A lone leucine sits among the glutamates, lysines and glutamines on the helical face of this site, an oily spot in largely polar surroundings. It belongs to a TrmB N-terminal domain-containing transcription regulator from the TACK group of archaea, the target for a helical minibinder of 83 residues. Every structure and outcome here was calculated, and none was measured at the bench.

Target sequence: MFNNIWRRSKLSLERVIKALERLGLTRIEAEVYVFTAKNGSQTILELCETLNYSKRQVNATLKTLIEEALITKKGNNYHAIPFEKALELLIEREKQEAQFVQERKEELLANWSKEK

Starting binder: SSEPITEAEREMLEKLRALLDELKRLADEDLDEAPDVYRALLVAFYRAMQATTNPRVKEEIRNLRAEAKRVNRRVQEKLAARQ

Here is the predicted structure of the unmutated complex.
């Protein structure tokens, strides 16, 4: 039942998942976040079974999402922050990343030329 | 560079410190509210890094972020332990 529901929801949410990937999430990170935000709190087992990822993949993904403030662990359950807050956070992160590179553009170009 | 810190940059750092102090207080006193403050603090760090070109200010922002990450790790451990 849950696998079938997620497959339909994932098709309708593909644009959202791709937007999160453009904001720097991996595919599995985007899927784990979106599924949890849409369907409520999840255990690791529920994520593995529904999304068809290994326990190792899901554990590594959750650790990253928690460090980035997108998910919080409470006991054995994982809770996603609201989507509006996740979007705000990820947009600001990408703006900072782009600005960092832009500020160092001349230095990067000079270093590239010296390595010829 | 030894560019002086502007009044705007000083005020920005004070706001970041205040949020970090609030996160520390919540980590001990109101654990359920801590994750939202940590999220707000991350957004504030990203915006602050965009708002300055001063290397001394950027370094202080990184120091505050490192401290915030350590506090959040403690928060997450406490939340995970509450079964």
């Amino acid at each position: 039942m849950f696998n079938n529901i997620w497959r339909r929801s994932k098709l309708s949410l593909e644009r959202v998942i791709k937007a999160l990937e453009r904001l720097g999430l991996t595919r599995i990170e985007a899927e784990v976040y979106v599924f949890t935000a849409k369907n409520g709190s999840q255990t690791i087992l529920e994520l593995c079974e529904t999304l068809n990822y290994s326990k190792r993949q899901v554990n590594a993904t959750l650790k990253t999402l928690i460090e980035e403030a997108l998910i919080t662990k409470k006991g054995n359950n994982y809770h996603a922050i609201p989507f509006e807050k996740a979007l705000e956070l990820l947009i600001e992160r990408e703006k900072q990343e782009a600005q960092f590179v832009q500020e160092r553009k001349e230095e990067l170009l000079a270093n590239w030329s010296k390595e010829k | 560079s030894s560019e002086p810190i502007t009044e705007a940059e000083r005020e920005m750092l004070e706001k970041l410190r205040a949020l970090l102090d609030e996160l520390k207080r919540l980590a001990d006193e109101d654990l359920d509210e801590a994750p939202d403050v940590y999220r707000a603090l991350l957004v504030a760090f990203y915006r602050a890094m965009q708002a300055t070109t001063n290397p001394r200010v950027k370094e202080e922002i990184r120091n505050l972020r490192a401290e915030a990450k350590r506090v959040n790790r403690r928060v997450q451990e406490k939340l995970a332990a509450r079964q």

That leucine is target Leu89. In the starting model, the binder's second helix lay across it, with Leu42, Val43 and Tyr46 against its side chain and Arg39 and Arg47 pairing with nearby target glutamates. The binder's third helix reached the target strand around Lys73. Each step changed the reference, meaning the best binder so far, and was judged against it.

## Step 1: positions 46 and 50

Tyr46His + Gln50Tyr was predicted to diminish binding sharply. Tyr46 had hydrogen-bonded to target Glu68 and covered Leu89, Glu92, Arg93 and Gln96. Gln50 had hydrogen-bonded to target Glu92 and, through its own backbone, to Gln99. The variant could not be placed reliably, so neither change could be singled out.

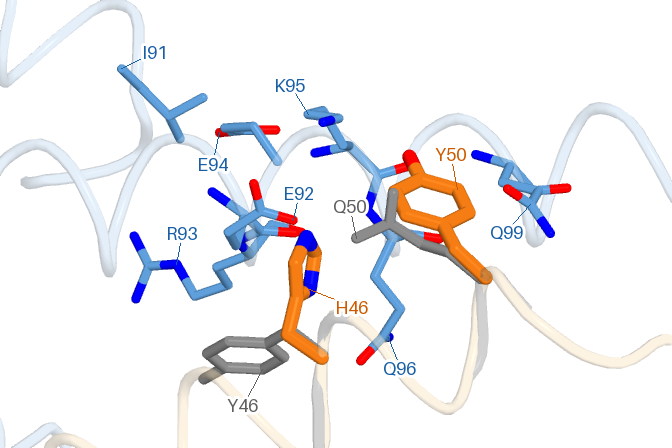
Tyr46His + Gln50Tyr laid onto the earlier pose near target Glu92, Gln96 and Gln99, with old side chains gray, new ones orange and target residues blue. Dashes in these pictures mark polar contacts in a single prediction; only those that persist from model to model count as bonds in the text.

## Step 2: position 50

With Gln50Asn, the binder was predicted to bind more weakly. Asparagine keeps the amide but is a carbon shorter. It still touched target Gln96 and Gln99, but lost Lys95 and the hydrogen bonds to Glu92 and Gln99, suggesting that reach matters here. Binder Gln76 also lost its bond to the target Lys73 backbone.

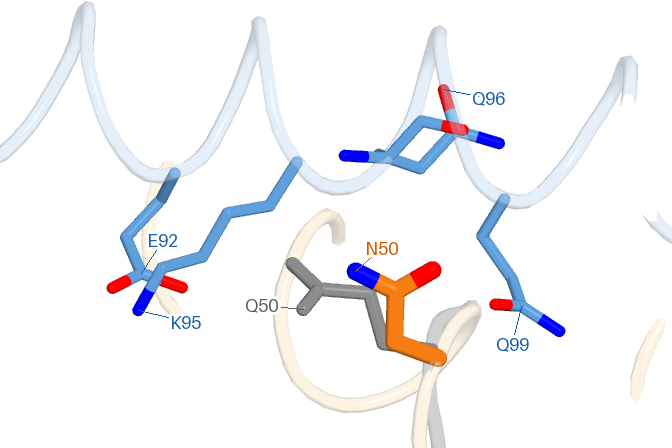
Gln50Asn beside target Glu92, Lys95, Gln96 and Gln99.

## Step 3: position 46

Tyr46His alone was computed to be strongly unfavorable, and left no trustworthy docking. Histidine is smaller and more polar than tyrosine, and probably could not span target Glu68 and Leu89 as the phenol ring had. In this background, that change was enough to unsettle the modelled complex.

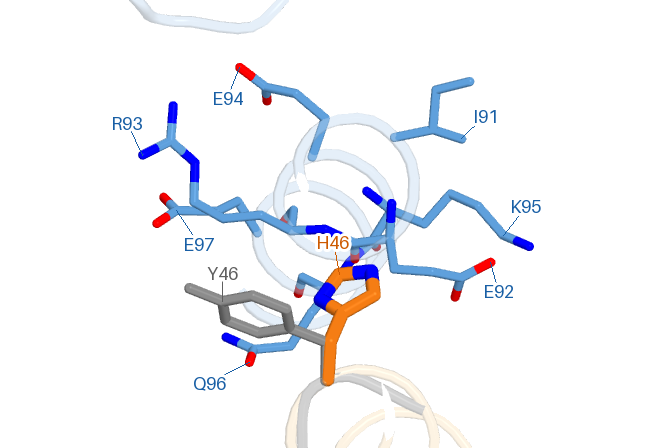
Tyr46His laid onto the earlier pose near target Glu92, Arg93 and Gln96.

## Step 4: positions 35 and 46

Pro35Val + Tyr46Arg was predicted to destabilize the complex severely. Pro35 had rested against target Thr72, while an arginine at 46 would bring positive charge near target Arg93 and remove the ring from Leu89. With no dependable model of the variant, these remained only possible causes.

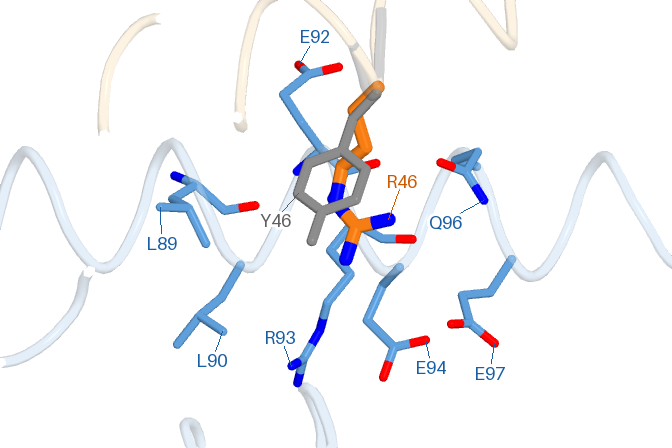
Tyr46Arg laid onto the earlier pose near target Leu89, Glu92, Arg93 and Gln96.

## Step 5: position 39

Arg39Trp left predicted binding about level. Arg39 had been in a mixed environment, touching target Ile81 and pairing with Glu88, but close to the like charge of Lys85. The binder now docked differently, with Trp39 against target Val101, Arg104 and Leu108, so this said little about tryptophan at the original site. The starting design remained the reference.

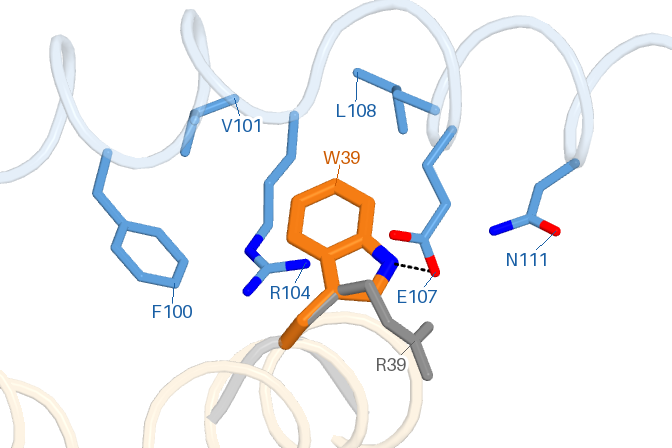
Arg39Trp near target Val101, Arg104 and Leu108, with the old binder laid onto the new pose.

## Step 6: positions 42 and 79

For Leu42Tyr + Leu79Lys, the predicted loss of binding was large, and no clear docking emerged. Leu42 had nestled against target Glu68 and Leu89, where a tyrosine may have been too bulky. Leu79 had bonded to target Gly75 backbone to backbone, which lysine could also do in principle, though its effect was not separated.

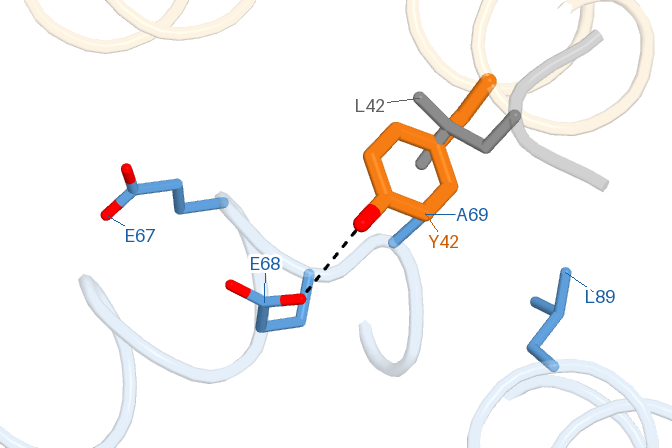
Leu42Tyr beside target Glu67, Glu68, Ala69 and Leu89.

## Step 7: position 43

Val43Leu was predicted to boost binding, and became the reference. Valine had touched target Glu88 and Leu89; the longer leucine kept both and reached Glu92. It probably filled the space better, since even glutamates offer carbon stems to lean on, and leucine also suits a helix better than valine. The predicted gain came although binder Arg39 lost its salt bridge to target Glu88.

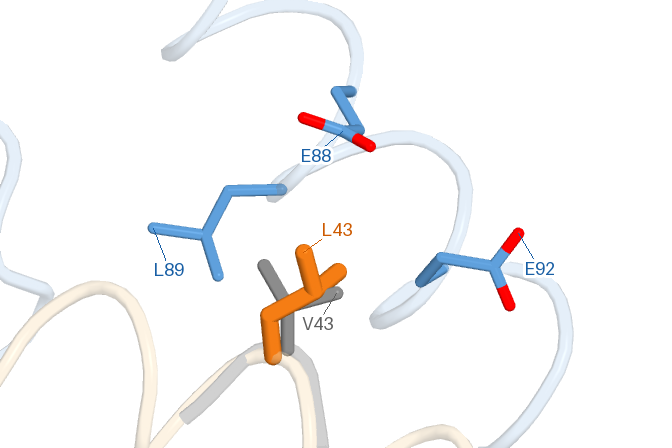
Val43Leu beside target Glu88, Leu89 and Glu92.

## Step 8: positions 47 and 69

Arg47Tyr + Lys69Leu was computed to be highly unfavorable. In the reference, Arg47 had formed a salt bridge with target Glu88 and lain along Glu92, and binder Lys69 had paired with target Glu67. Both changes removed positive charge facing an acidic surface, plausibly explaining why the variant found no convincing position.

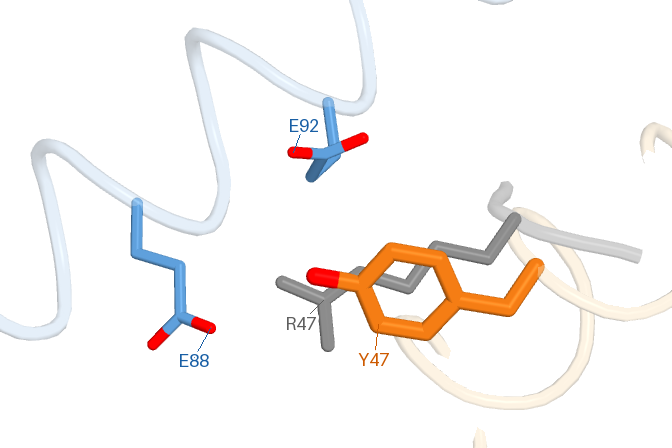
Arg47Tyr beside target Glu88 and Glu92.

## Step 9: positions 39 and 46

The Arg39Ile + Tyr46Glu variant was predicted to bind more weakly. The binder shifted, taking position 39 from target Ala69 and Lys85 to Val101 and Arg104, and Glu46 found no lasting partner. A carboxylate would seem poorly suited to tyrosine's old place between target Glu68 and Glu92, but the shift clouded that reading.

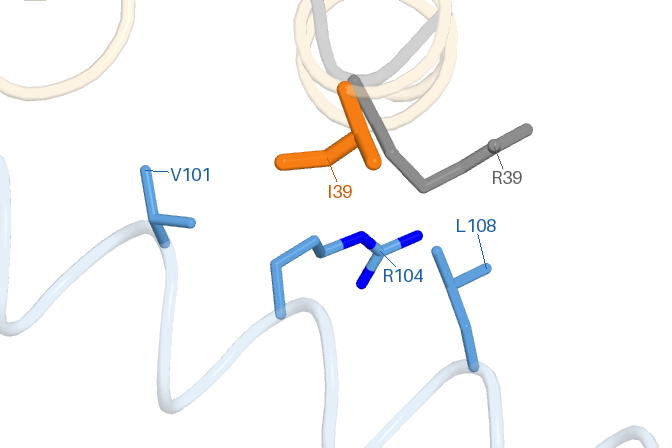
Arg39Ile near target Val101, Arg104 and Leu108, with the old binder laid onto the new pose.

## Step 10: positions 39 and 83

Arg39Asp + Gln83Asn made no appreciable difference to predicted binding, and was not kept. Aspartate might have complemented target Lys85, but the binder relocated, and Asp39 instead paired with target Arg104 and touched Leu108. Gln83 had touched target Gly75, whereas Asn83 made no consistent contact.

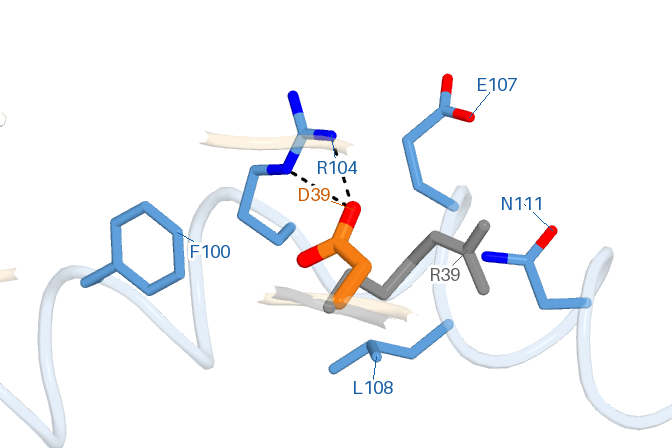
Arg39Asp near target Arg104 and Leu108, with the old binder laid onto the new pose.

## Step 11: positions 76 and 80

Gln76Asn + Ala80Ser was computed to be essentially neutral, so the reference stood. The shorter Asn76 stayed against target Ile66 but lost the hydrogen bond to the Lys73 backbone. Ser80 kept alanine's contact with target Lys73 and added a hydrogen bond to it, so the loss and gain may have cancelled.

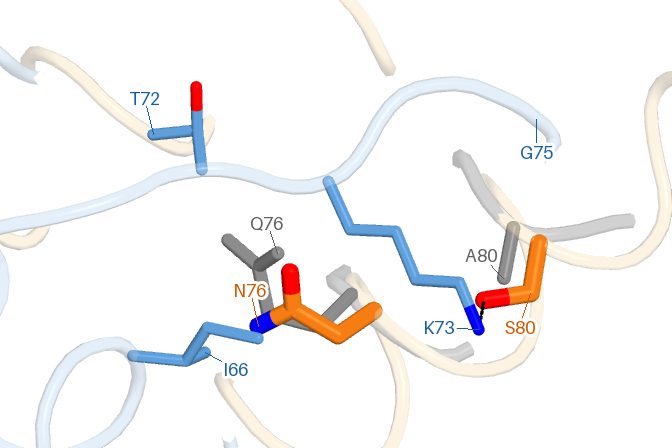
Gln76Asn + Ala80Ser beside target Ile66, Thr72, Lys73 and Gly75.

## Step 12: positions 38 and 39

Tyr38Asn + Arg39Ala was predicted to diminish binding greatly. Tyr38 had hydrogen-bonded to the target Glu67 backbone and covered Ala69, and Arg39 had lain against Ala69 and Lys85. Shrinking both neighbors probably hollowed out this end of the interface, though the modelled placement was too uncertain to show it.

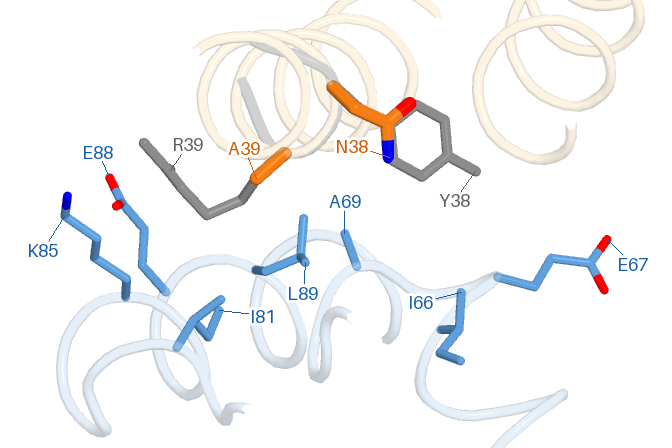
Tyr38Asn + Arg39Ala laid onto the earlier pose near target Glu67, Ala69 and Lys85.

## Step 13: positions 47 and 80

A large predicted destabilization of the complex followed Arg47Leu + Ala80Glu. Leucine could not replace the salt bridge from Arg47 to target Glu88, while glutamate put a larger, charged group where Ala80 had met target Lys73. No reliable arrangement was found. As in step 8, the arginine was a suspect without being isolated.

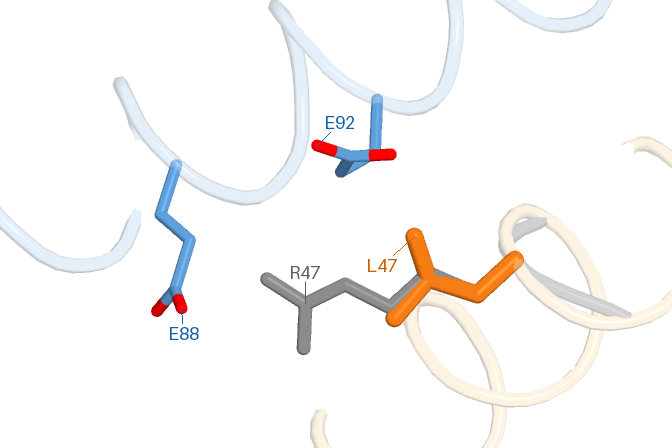
Arg47Leu laid onto the earlier pose near target Glu88 and Glu92.

## Step 14: positions 39 and 46

Arg39Trp + Tyr46His was predicted to stabilize the complex, and both changes joined Leu43 in the reference. Trp39 kept contact with target Ala69 and Lys85, extended to Glu88 and Leu89, and hydrogen-bonded to the Lys85 backbone, with no positive charge to oppose that lysine. His46 gave up target Glu68 and Leu89, stayed against Glu92 and Arg93, and hydrogen-bonded to Gln96.

Separately, on the Val43 background, the tryptophan had been neutral and the histidine strongly unfavorable in the predictions. Perhaps Trp39 and Leu43 now covered target Leu89 well enough to make tyrosine dispensable, but their shares were not separated.

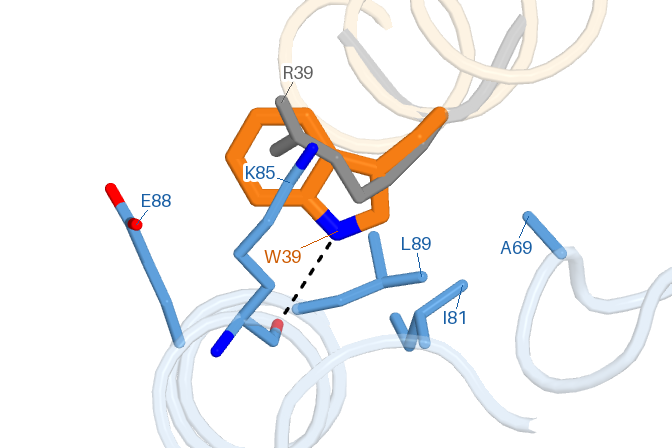
Arg39Trp beside target Ala69, Ile81, Lys85, Glu88 and Leu89.

## Step 15: position 50

Gln50Tyr was computed to be unfavorable. The ring touched target Lys95 and Gln99, but lost Gln96 and glutamine's hydrogen bonds to Glu92 and Gln99. Binder His46 also lost its bond to target Gln96, suggesting that a broad, rigid side chain fitted poorly and disturbed its neighbor.

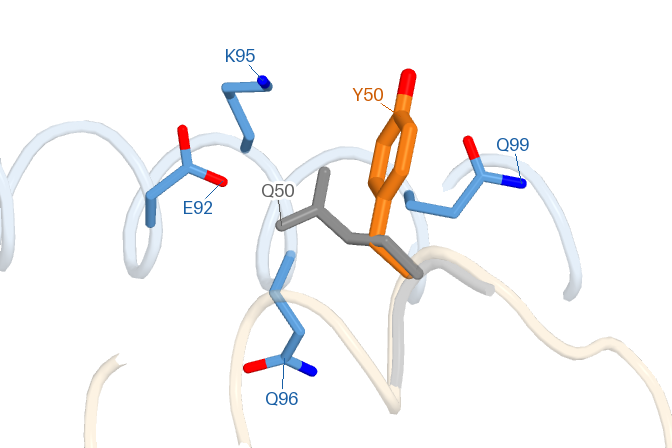
Gln50Tyr beside target Glu92, Lys95, Gln96 and Gln99.

## Step 16: position 47

With Arg47Val, the binder was predicted to bind far more weakly. Arg47 had been forming salt bridges with target Glu88 and Glu92; the short, uncharged valine made no persistent contact, and the binder docked differently. This change isolated the arginine, and agreed with steps 8 and 13 in pointing to a need for long, positively charged reach.

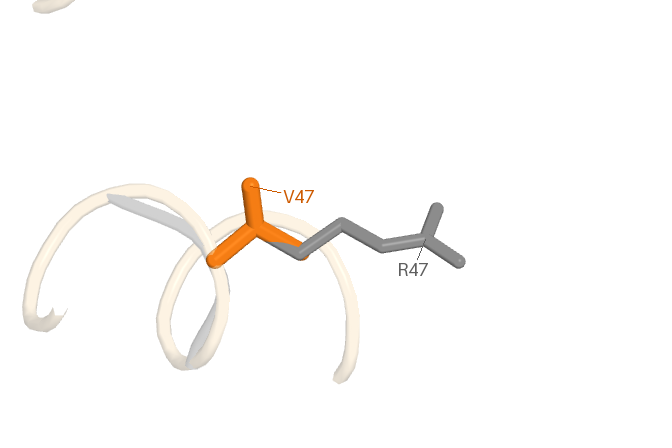
Arg47Val with the old binder laid onto the new pose, where no target residue is close enough to be drawn.

## Step 17: positions 50 and 82

Gln50Met + Arg82Asn was predicted to boost binding, and was carried forward. Met50 lost the hydrogen bonds to target Glu92 but, unlike asparagine or tyrosine, kept Lys95, Gln96 and Gln99 together with the backbone bond to Gln99. Length and flexibility may therefore have mattered more than the amide. In the binder's tail, Arg82 had only grazed target Gly75, whereas Asn82 bonded to it backbone to backbone. Binder Leu42 also regained contact with target Leu89. Either change could have supplied the gain.

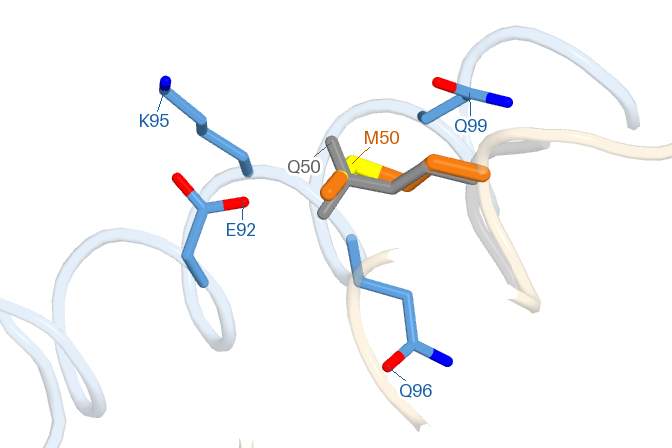
Gln50Met beside target Glu92, Lys95, Gln96 and Gln99.

## What the predictions favor

The best design carried Arg39Trp + Val43Leu + Tyr46His + Gln50Met + Arg82Asn. It was predicted to bind far more tightly than the start, with a confidently modelled interface.

Final binder: SSEPITEAEREMLEKLRALLDELKRLADEDLDEAPDVYWALLLAFHRAMMATTNPRVKEEIRNLRAEAKRVNRRVQEKLAANQ

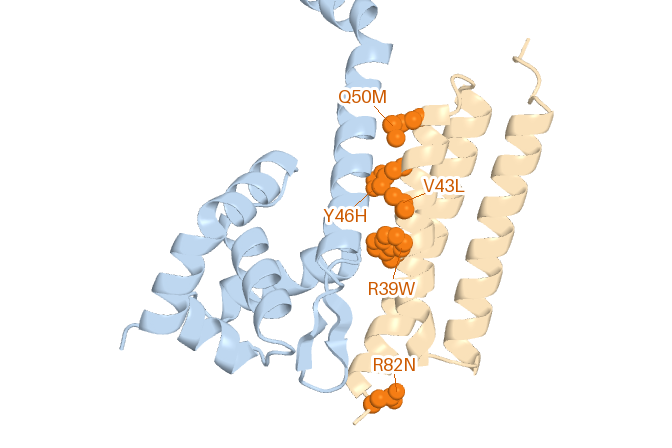
The whole final complex, with the target pale blue, the binder pale orange and side chains that differ from the start as orange spheres.

The predictions favor hydrophobic cover over target Leu89, supplied by binder Trp39, Leu42 and Leu43, with Tyr38 alongside bonding to the target Glu67 backbone. Position 46 suits an aromatic ring: tyrosine originally, and histidine only in the company of Trp39 and Leu43. Position 47 favors arginine, facing target Glu88 and Glu92. Position 50 suits a long, flexible side chain such as methionine or glutamine, lying along target Lys95, Gln96 and Gln99.

Around this core, the model retains salt bridges from binder Asp32, Asp36, Lys58 and Lys69 to target Lys74, Lys85, Glu103 and Glu67 respectively, and backbone bonds from binder Leu79 and Asn82 to target Gly75. None of these was tested alone.

The predictions argue most clearly against removing Arg47, placing asparagine or tyrosine at 50, or introducing His46 without support around target Leu89. On the weaker evidence of paired changes, they also discourage charge at 46, extra bulk at 42, and shrinking 38 and 39 together.